The target is peptide-methionine (R)-S-oxide reductase from Rhodobacterales.

Target sequence: MSTLSRRAVLSGSALALPALAANRSMAASTDPFTFEVTRDDTAWRALLGDDVFGIMREGKTEAKYASPLTEETRDGDYCCKGCELTLYTGRWKRSVDKGYVFFAQSEPDAMLMSIDQAIPDDAVKATADERRILDDSAAIEVHCRRCGSHIGHILIVDGALLHCSNGTALEFQPSDT

Starting minibinder: MSEETKELLKEALDVIMRYSKNPGFSEVLLEGMMINFVIRHFGRPPTEEELEFIKEIVKEKLQ

Modelled complex:
């Protein structure tokens, strides 16, 4: 009986009983947010190694050209090294000779974004002019939606708005063909 | 580009680096932050001359 696969999706009705599991519009408003994949720092270090842990869990940036993915041209998936979620595909990859891995778009449900404000703990001492400079220079950080790992930033590079991603945070899986 | 603009760009870069919580700057990140600053401060993209100057001072700071 296929009736159990998805309880009668009751679309269109304001109230009708949406299947339950179901179509609650992002019930996240009733539960505290948690990442789908979590580990303590010891487990993260064992999985990633110290250098990649520094990038993915502490927000550091890899050295230029640290990843061979800067030169990758095959079709395939670029997955989060921490949790294997597909973050990008090769169709969006852009060739930019700046030593990182660039994409014009991520997969639709792959990223969380934050403002990487250049306002450190001691910013309370900054003058109003300094705070304005910090606000005007702020960048957008992207991190994996599933495990929260730092991936990179969205920046204007050579006139284009691109994801500038740490290639050592990614695992490439070429297409099966 | 005026000397006043050069002084402003140098000051902006110094402020970004002094107060940033980023534990390791990259050339691309700092250039991107400086481009953001020009866009918001001047209401326009940087000129080619401004962009080259930004690249120059960022490279100097990272040495």
């Amino acid at each position: 009986m296929s009736t159990l696969s998805r309880r009668a999706v009751l679309s269109g009705s304001a109230l009708a009983l949406p299947a339950l599991a179901a179509n609650r519009s992002m019930a996240a408003s009733t539960d505290p947010f948690t990442f789908e994949v979590t580990r303590d720092d010891t487990a993260w270090r064992a999985l990633l190694g110290d250098d990649v842990f520094g990038i993915m869990r502490e927000g550091k940036t890899e050295a230029k050209y640290a990843s061979p993915l800067t030169e990758e041209t095959r079709d395939g998936d670029y997955c989060c090294k921490g949790c294997e979620l597909t973050l990008y595909t090769g169709r969006w990859k852009r060739s930019v000779d700046k030593g990182y891995v660039f994409f014009a778009q991520s997969e639709p449900d792959a990223m969380l974004m934050s403002i990487d404000q250049a306002i450190p703990d001691d910013a309370v001492k900054a003058t109003a002019d300094e705070r304005r400079i910090l606000d005007d220079s702020a960048a957008i950080e992207v991190h994996c939606r599933r495990c929260g790992s730092h991936i990179g930033h969205i920046l204007i590079v050579d006139g284009a708005l691109l994801h500038c991603s740490n290639g050592t945070a990614l695992e490439f899986q070429p297409s099966d063909t | 580009m005026s000397e006043e603009t050069k002084e402003l760009l140098k000051e902006a870069l110094d402020v970004i680096m002094r107060y940033s919580k980023n534990p390791g700057f990259s050339e691309v990140l700092l250039e991107g932050m400086m481009i953001n600053f020009v866009i918001r401060h001047f209401g326009r993209p940087p000129t080619e001359e401004e962009l080259e100057f930004i690249k120059e001072i960022v490279k100097e700071k990272l040495q």

All structures and binding effects here are computed estimates, and only experiments could confirm them.

Good or bad for binding: E11M/Y19N? Bad, by prediction, compared with the starting design, which remains the reference that each step builds on. Both positions lie in the binder's first helix, and position 11 only grazes target I133 with either side chain. Y19 lies against target A126, E130 and L134 and hydrogen-bonds to E130, whereas the smaller, polar asparagine reaches only L134. That lost coverage is the likelier cause, though this step does not separate the two substitutions.

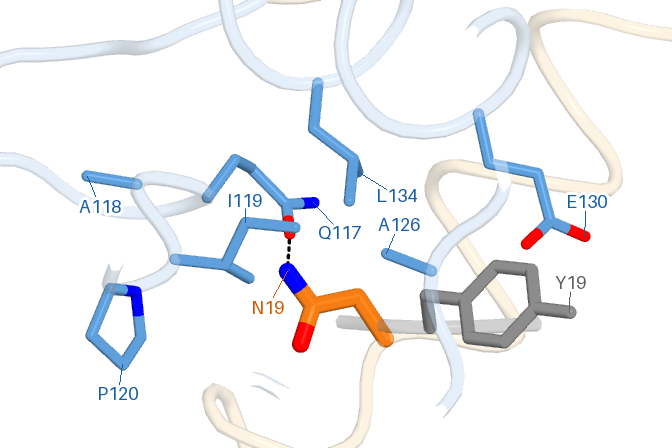
Binder Y19N near target A126, E130 and L134, with the old side chain gray, the new one orange and target residues blue, as in all the close-ups. Only one of the repeated predictions is pictured each time, with dashes for its possible hydrogen bonds; a bond that most other predictions lack is treated as absent in the text.

Is the E27V variant a weaker or stronger partner for the target? Much weaker, it appears, so it is set aside. E27, in the binder's second helix, forms a salt bridge with target K64. Valine is short and uncharged and finds no lasting partner there. The bridge from binder E31 to target K98 also disappears, suggesting that the disturbance spreads along the helix.

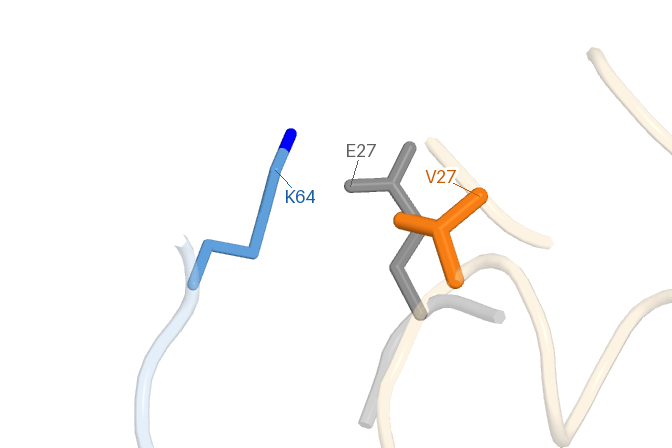
Binder E27V beside target K64.

Would M33S/N36H hurt how this binder sticks to the target? Yes, it is predicted to hurt badly, and the reference stays. In the second helix, M33 rests against target S137 and A139, which the short serine merely brushes. Histidine at 36 keeps the asparagine's contact with S137 and its hydrogen bond to the A138 backbone, and adds target L155 and I156. Losing methionine's bulk could explain the result, but so could an awkward fit of the histidine ring.

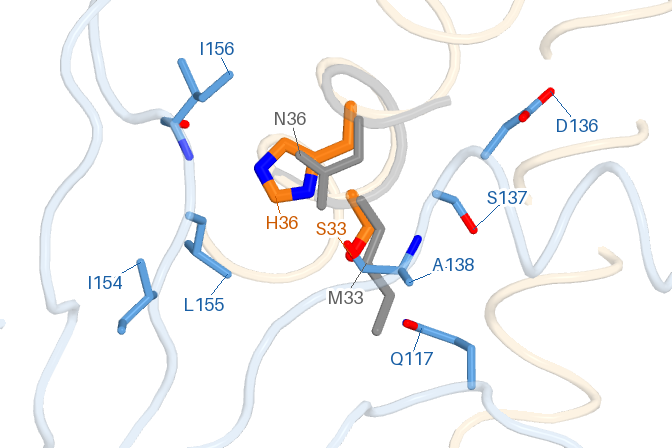
Binder M33S/N36H among target S137, A138, L155 and I156.

What is the verdict on R40G? Strongly detrimental in the model, and not kept. R40, late in the second helix, lies along target D136 and hydrogen-bonds to the backbone of D135. Glycine has no side chain to do either job, and it tends to loosen helices. Binder F37 also loses its packing and backbone hydrogen bond with D136, and a new contact between binder Y19 and target K125 apparently cannot compensate.

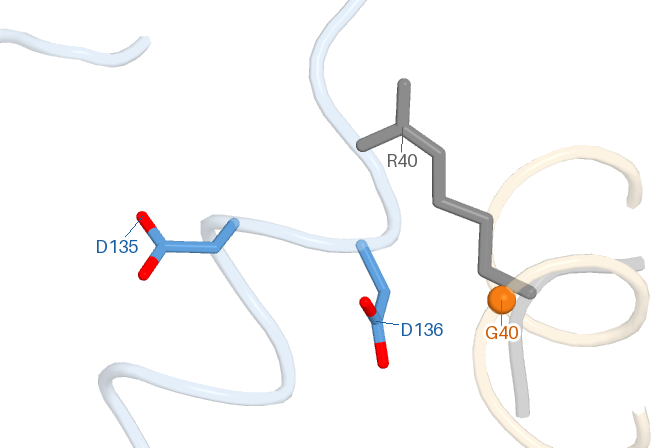
Binder R40G next to target D135 and D136.

Is L29D a gain-of-affinity substitution? No, predicted affinity falls sharply, and leucine stays. L29 reaches from the second helix onto the target's strand residues H153 and L155. Aspartate instead hydrogen-bonds to target T61 and H153, while binder F25 picks up target D116 and H153. A charged group is costly to strip of water, so these additions probably fail to repay the loss of a snug hydrophobic contact.

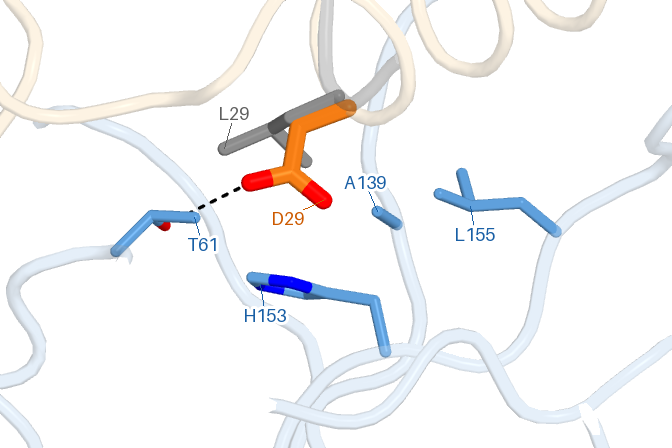
Binder L29D with target T61, H153 and L155.

Is Y19E good or bad for binding? Very bad, the prediction says, and it is dropped. The variant cannot be placed reliably on the target, so it has no new contacts to read. Glutamate would put a negative charge near target E130 and take away the ring that covers A126 and L134. Repulsion and lost hydrophobic surface are both plausible causes.

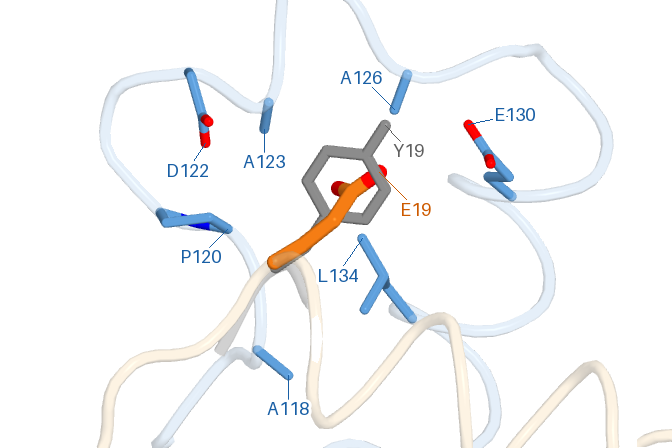
Binder Y19E laid onto the reference's pose, near target A126, E130 and L134.

Does L29F/G32E make a weaker or stronger partner? A far weaker one, it appears, leaving the reference unchanged. Phenylalanine at 29 keeps target H153 but loses L155. A helical turn away, G32 only skims L155, while glutamate presses against both L155 and I156. Binder V28, E31 and I35 lose their respective contacts with target C164, K98 and I156. The added bulk may push the second helix out of place, though neither substitution can be blamed alone.

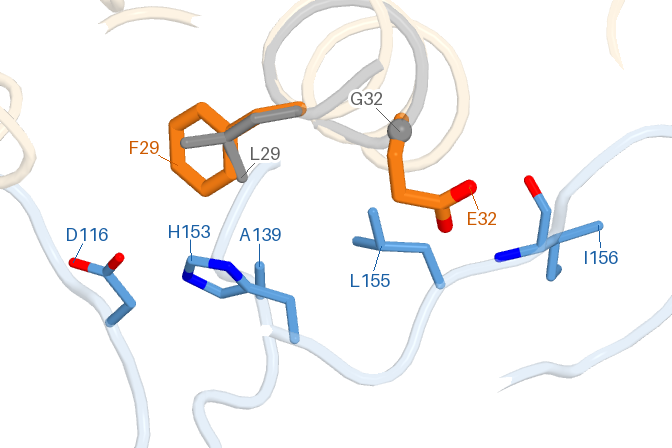
Binder L29F/G32E facing target H153, L155 and I156.

Would V15R hurt the binder's hold on the target? Yes, severely according to the model, so valine is retained. V15, in the first helix, nestles among E130, I133 and L134 on a target helix. Arginine might seem a good match for E130, but the variant yields no trustworthy bound arrangement. A long, charged side chain probably cannot fit a largely hydrophobic spot that suits compact valine.

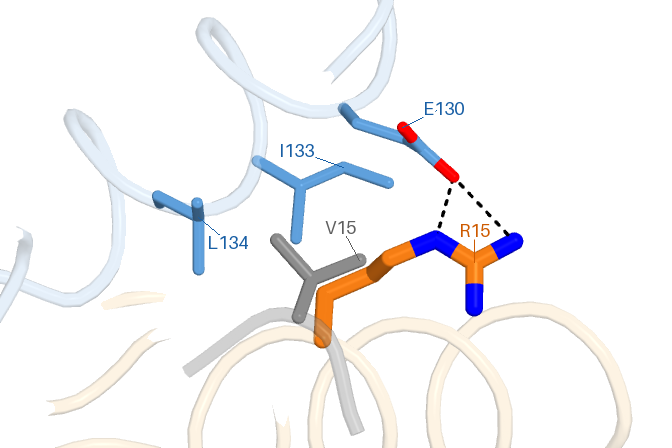
Binder V15R against target E130, I133 and L134.

And the verdict on Y19G/L29V? Highly detrimental by prediction, and the pair is discarded. Both substitutions shrink an interface side chain: Y19 covers target A126, E130 and L134, while L29 covers target H153 and L155. The model finds no convincing way to dock the variant. Thinning both patches at once may leave too little to hold it, but each one's share is unknown.

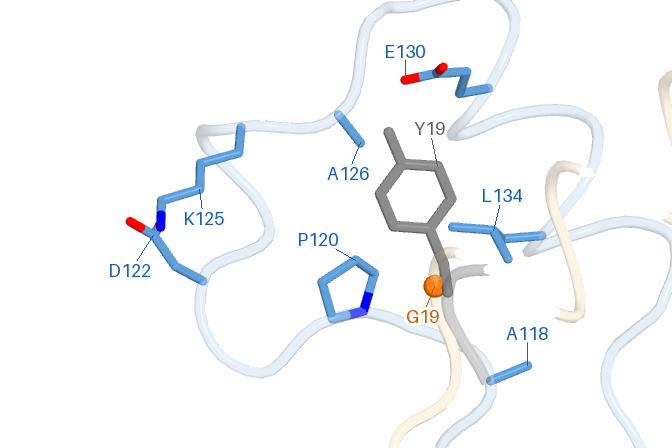
Binder Y19G near target A126, E130 and L134.

Does E27K/G32S bring a gain in affinity? No, computed affinity drops steeply, and the reference stands. Lysine at 27 gives up the salt bridge to target K64, whose charge it now shares, and settles on no other partner. Serine at 32 meets target L155 more fully than glycine does, yet binder V28 loses target C164 and binder E31 loses target K98. Since E27V alone is very damaging, the missing acid may be enough to explain this, though serine could contribute.

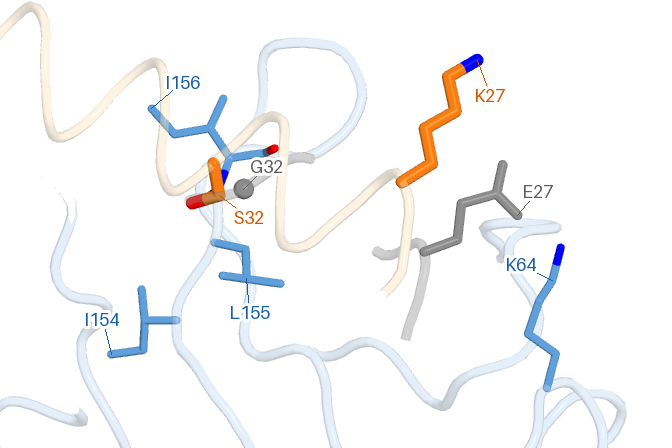
Binder E27K/G32S with target K64, L155 and I156.

Good or bad for binding: L29I? Bad in the prediction, though less so than aspartate, and it is not adopted. Isoleucine matches leucine in size and hydrophobicity but branches closer to the backbone. It keeps target H153 and loses L155, which suggests that this site depends on shape as well as on nonpolar character.

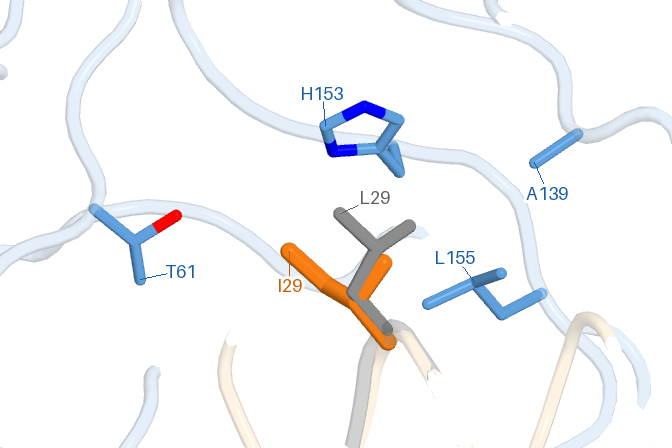
Binder L29I beside target H153 and L155.

Is the A12K variant a weaker or stronger partner? Much weaker, the model suggests, so alanine remains. A12, in the first helix, makes only glancing contact with target I133, and with lysine there the binding arrangement becomes uncertain. A light contact need not mean spare room: the position may have to stay small for the helix to approach the target, or for the binder to fold properly.

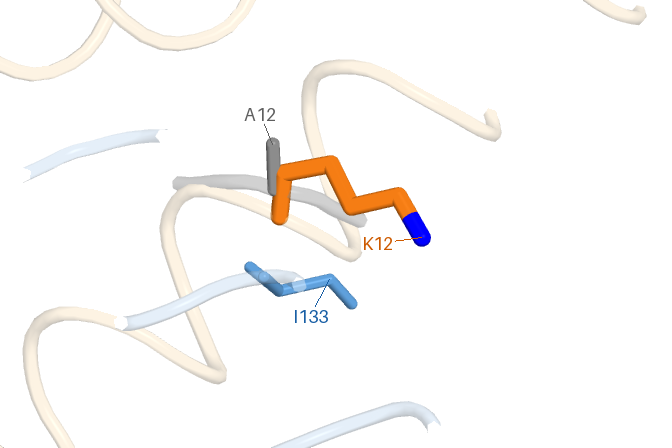
Binder A12K next to target I133.

Would Y19L/F42L hurt how this binder sticks? No, it should actually help a great deal, and this variant becomes the reference. Leucine at 19 keeps contact with target E130 and L134 while giving up A126 and the hydrogen bond to E130, so those features of tyrosine look dispensable here. Position 42, in the second helix, has no persistent target contact before or after. Its neighbor, binder H41, now lies against target R132 and D136 and hydrogen-bonds to D136. Leucine may suit the surface around L134, or F42L may let the helix settle differently, but neither substitution is tested alone.

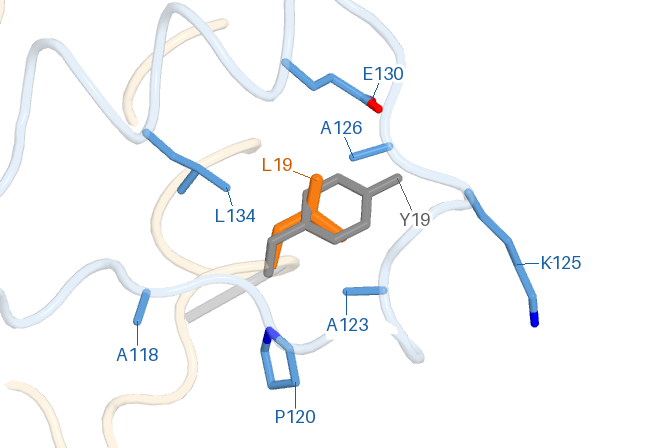
Binder Y19L near target A126, E130 and L134.

What is the verdict on N22Q? Detrimental by prediction, relative to the new reference, which stays. N22 sits in the loop between the binder's first two helices and hydrogen-bonds to target D116. Glutamine makes that bond too, so the contacts do not explain the decline. Its extra carbon might make the loop harder to hold in position.

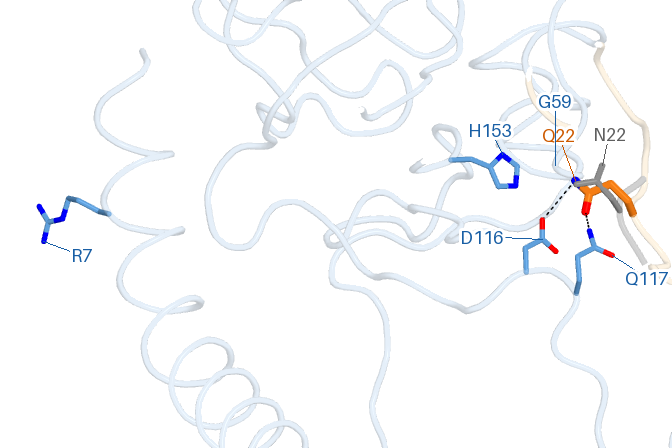
Binder N22Q with target D116 and H153.

Is N22Q/P23T a gain-of-affinity change? No, it reduces predicted affinity and is left behind. Glutamine at 22 now hydrogen-bonds to target H153 in place of D116. P23 rests on the target loop at G59 and K60, whereas threonine hydrogen-bonds to the backbone of target E58. Removing proline may make the binder's loop more flexible, but N22Q is already unfavorable alone, so the effect of P23T is unclear.

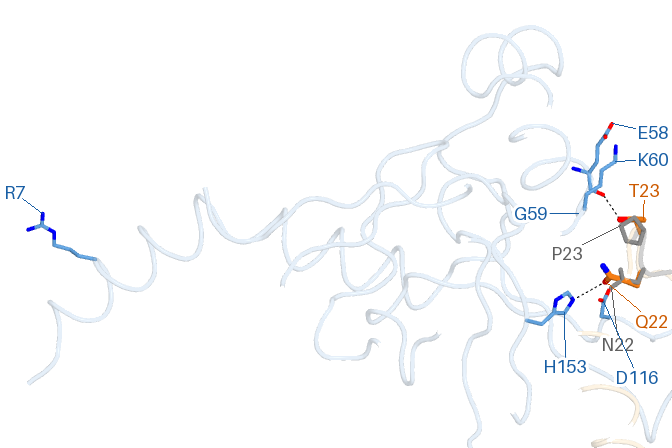
Binder N22Q/P23T among target E58, G59, K60, D116 and H153.

Is E27R good or bad for binding? Very bad, as modelled, and glutamate is kept. Arginine replaces the salt bridge to target K64 with a positive charge close to that lysine, and binder R40 loses a hydrogen bond to the target's D136 backbone. Taken with the valine and lysine variants, this suggests that position 27 needs its negative charge, since even a neutral replacement fares poorly.

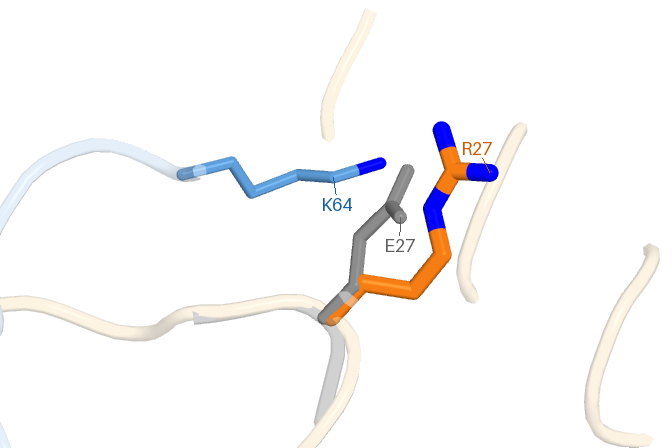
Binder E27R beside target K64.

Is the S20D variant a weaker or stronger partner for the target? Stronger, it appears, and it takes over as the reference. S20, at the start of the binder's loop, scarcely reaches target L134. Aspartate sits against target Q117 and hydrogen-bonds to the backbone of A118, a natural role for a short hydrogen-bond acceptor. Further along, the backbone of binder G24 gains hydrogen bonds to target G59 and T61. A better-seated loop seems to outweigh the lost contact between binder V28 and target K98.

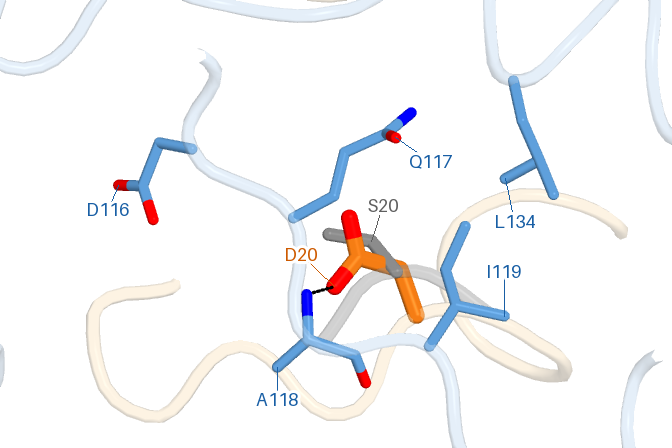
Binder S20D near target Q117, A118 and L134.

Would L19M/L29W hurt the binder's grip? Yes, it is predicted to hurt greatly, so neither substitution is carried forward. Methionine at 19 keeps target E130 and L134 and adds A126. Tryptophan at 29 keeps target H153 and reaches D116 and A139, but loses L155. Binder P23 and G24 come away from target G59, and binder V28 from target C164. The large ring is the likelier culprit, given how other replacements of L29 fare, although methionine cannot be cleared.

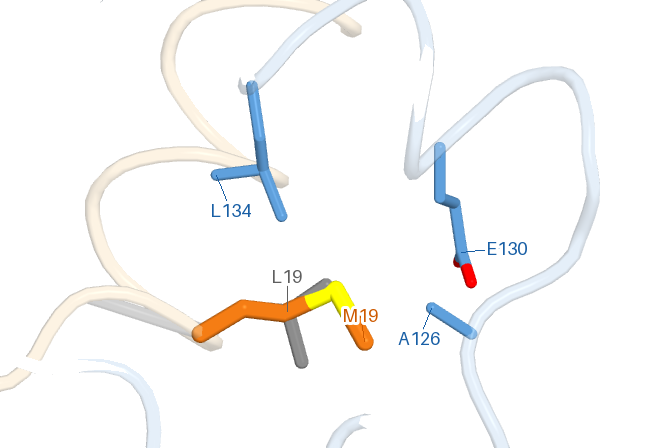
Binder L19M with target A126, E130 and L134.

Which design comes out best overall? The one carrying Y19L/S20D/F42L, which is predicted to bind far better than the starting design, with a confidently modelled interface.

Final minibinder: MSEETKELLKEALDVIMRLDKNPGFSEVLLEGMMINFVIRHLGRPPTEEELEFIKEIVKEKLQ

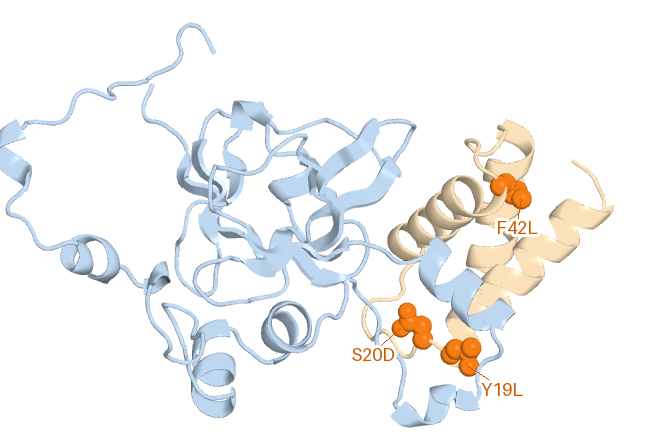
The whole final complex, with the target pale blue, the binder pale orange and the side chains that differ from the start shown as orange spheres.

So what does this target want from a binder? Against its helix at E130, I133 and L134, the predictions favor a small residue at binder position 12, compact valine at 15 and a hydrophobic residue at 19, where the best design has leucine, introduced together with L42. In the binder's loop, they favor aspartate at 20 for the target's A118 backbone and asparagine at 22 for target D116, with P23 and G24 lying against target G59.

Along the binder's second helix, they favor glutamate at 27 opposite target K64, leucine at 29 spanning target H153 and L155, and arginine at 40 beside target D136, which binder F37 and H41 also engage. Keeping G32, M33 and N36 looks prudent, though these are only ever changed in pairs.

The predictions argue against long, charged side chains at 12 and 15, an acid at 19, a longer amide at 22, loss of the acid at 27, reshaping 29 and trimming 40 to glycine. New contacts are no guarantee of improvement: the favored designs add them while preserving the salt bridge to target K64 and the hydrophobic contacts with target L134 and L155.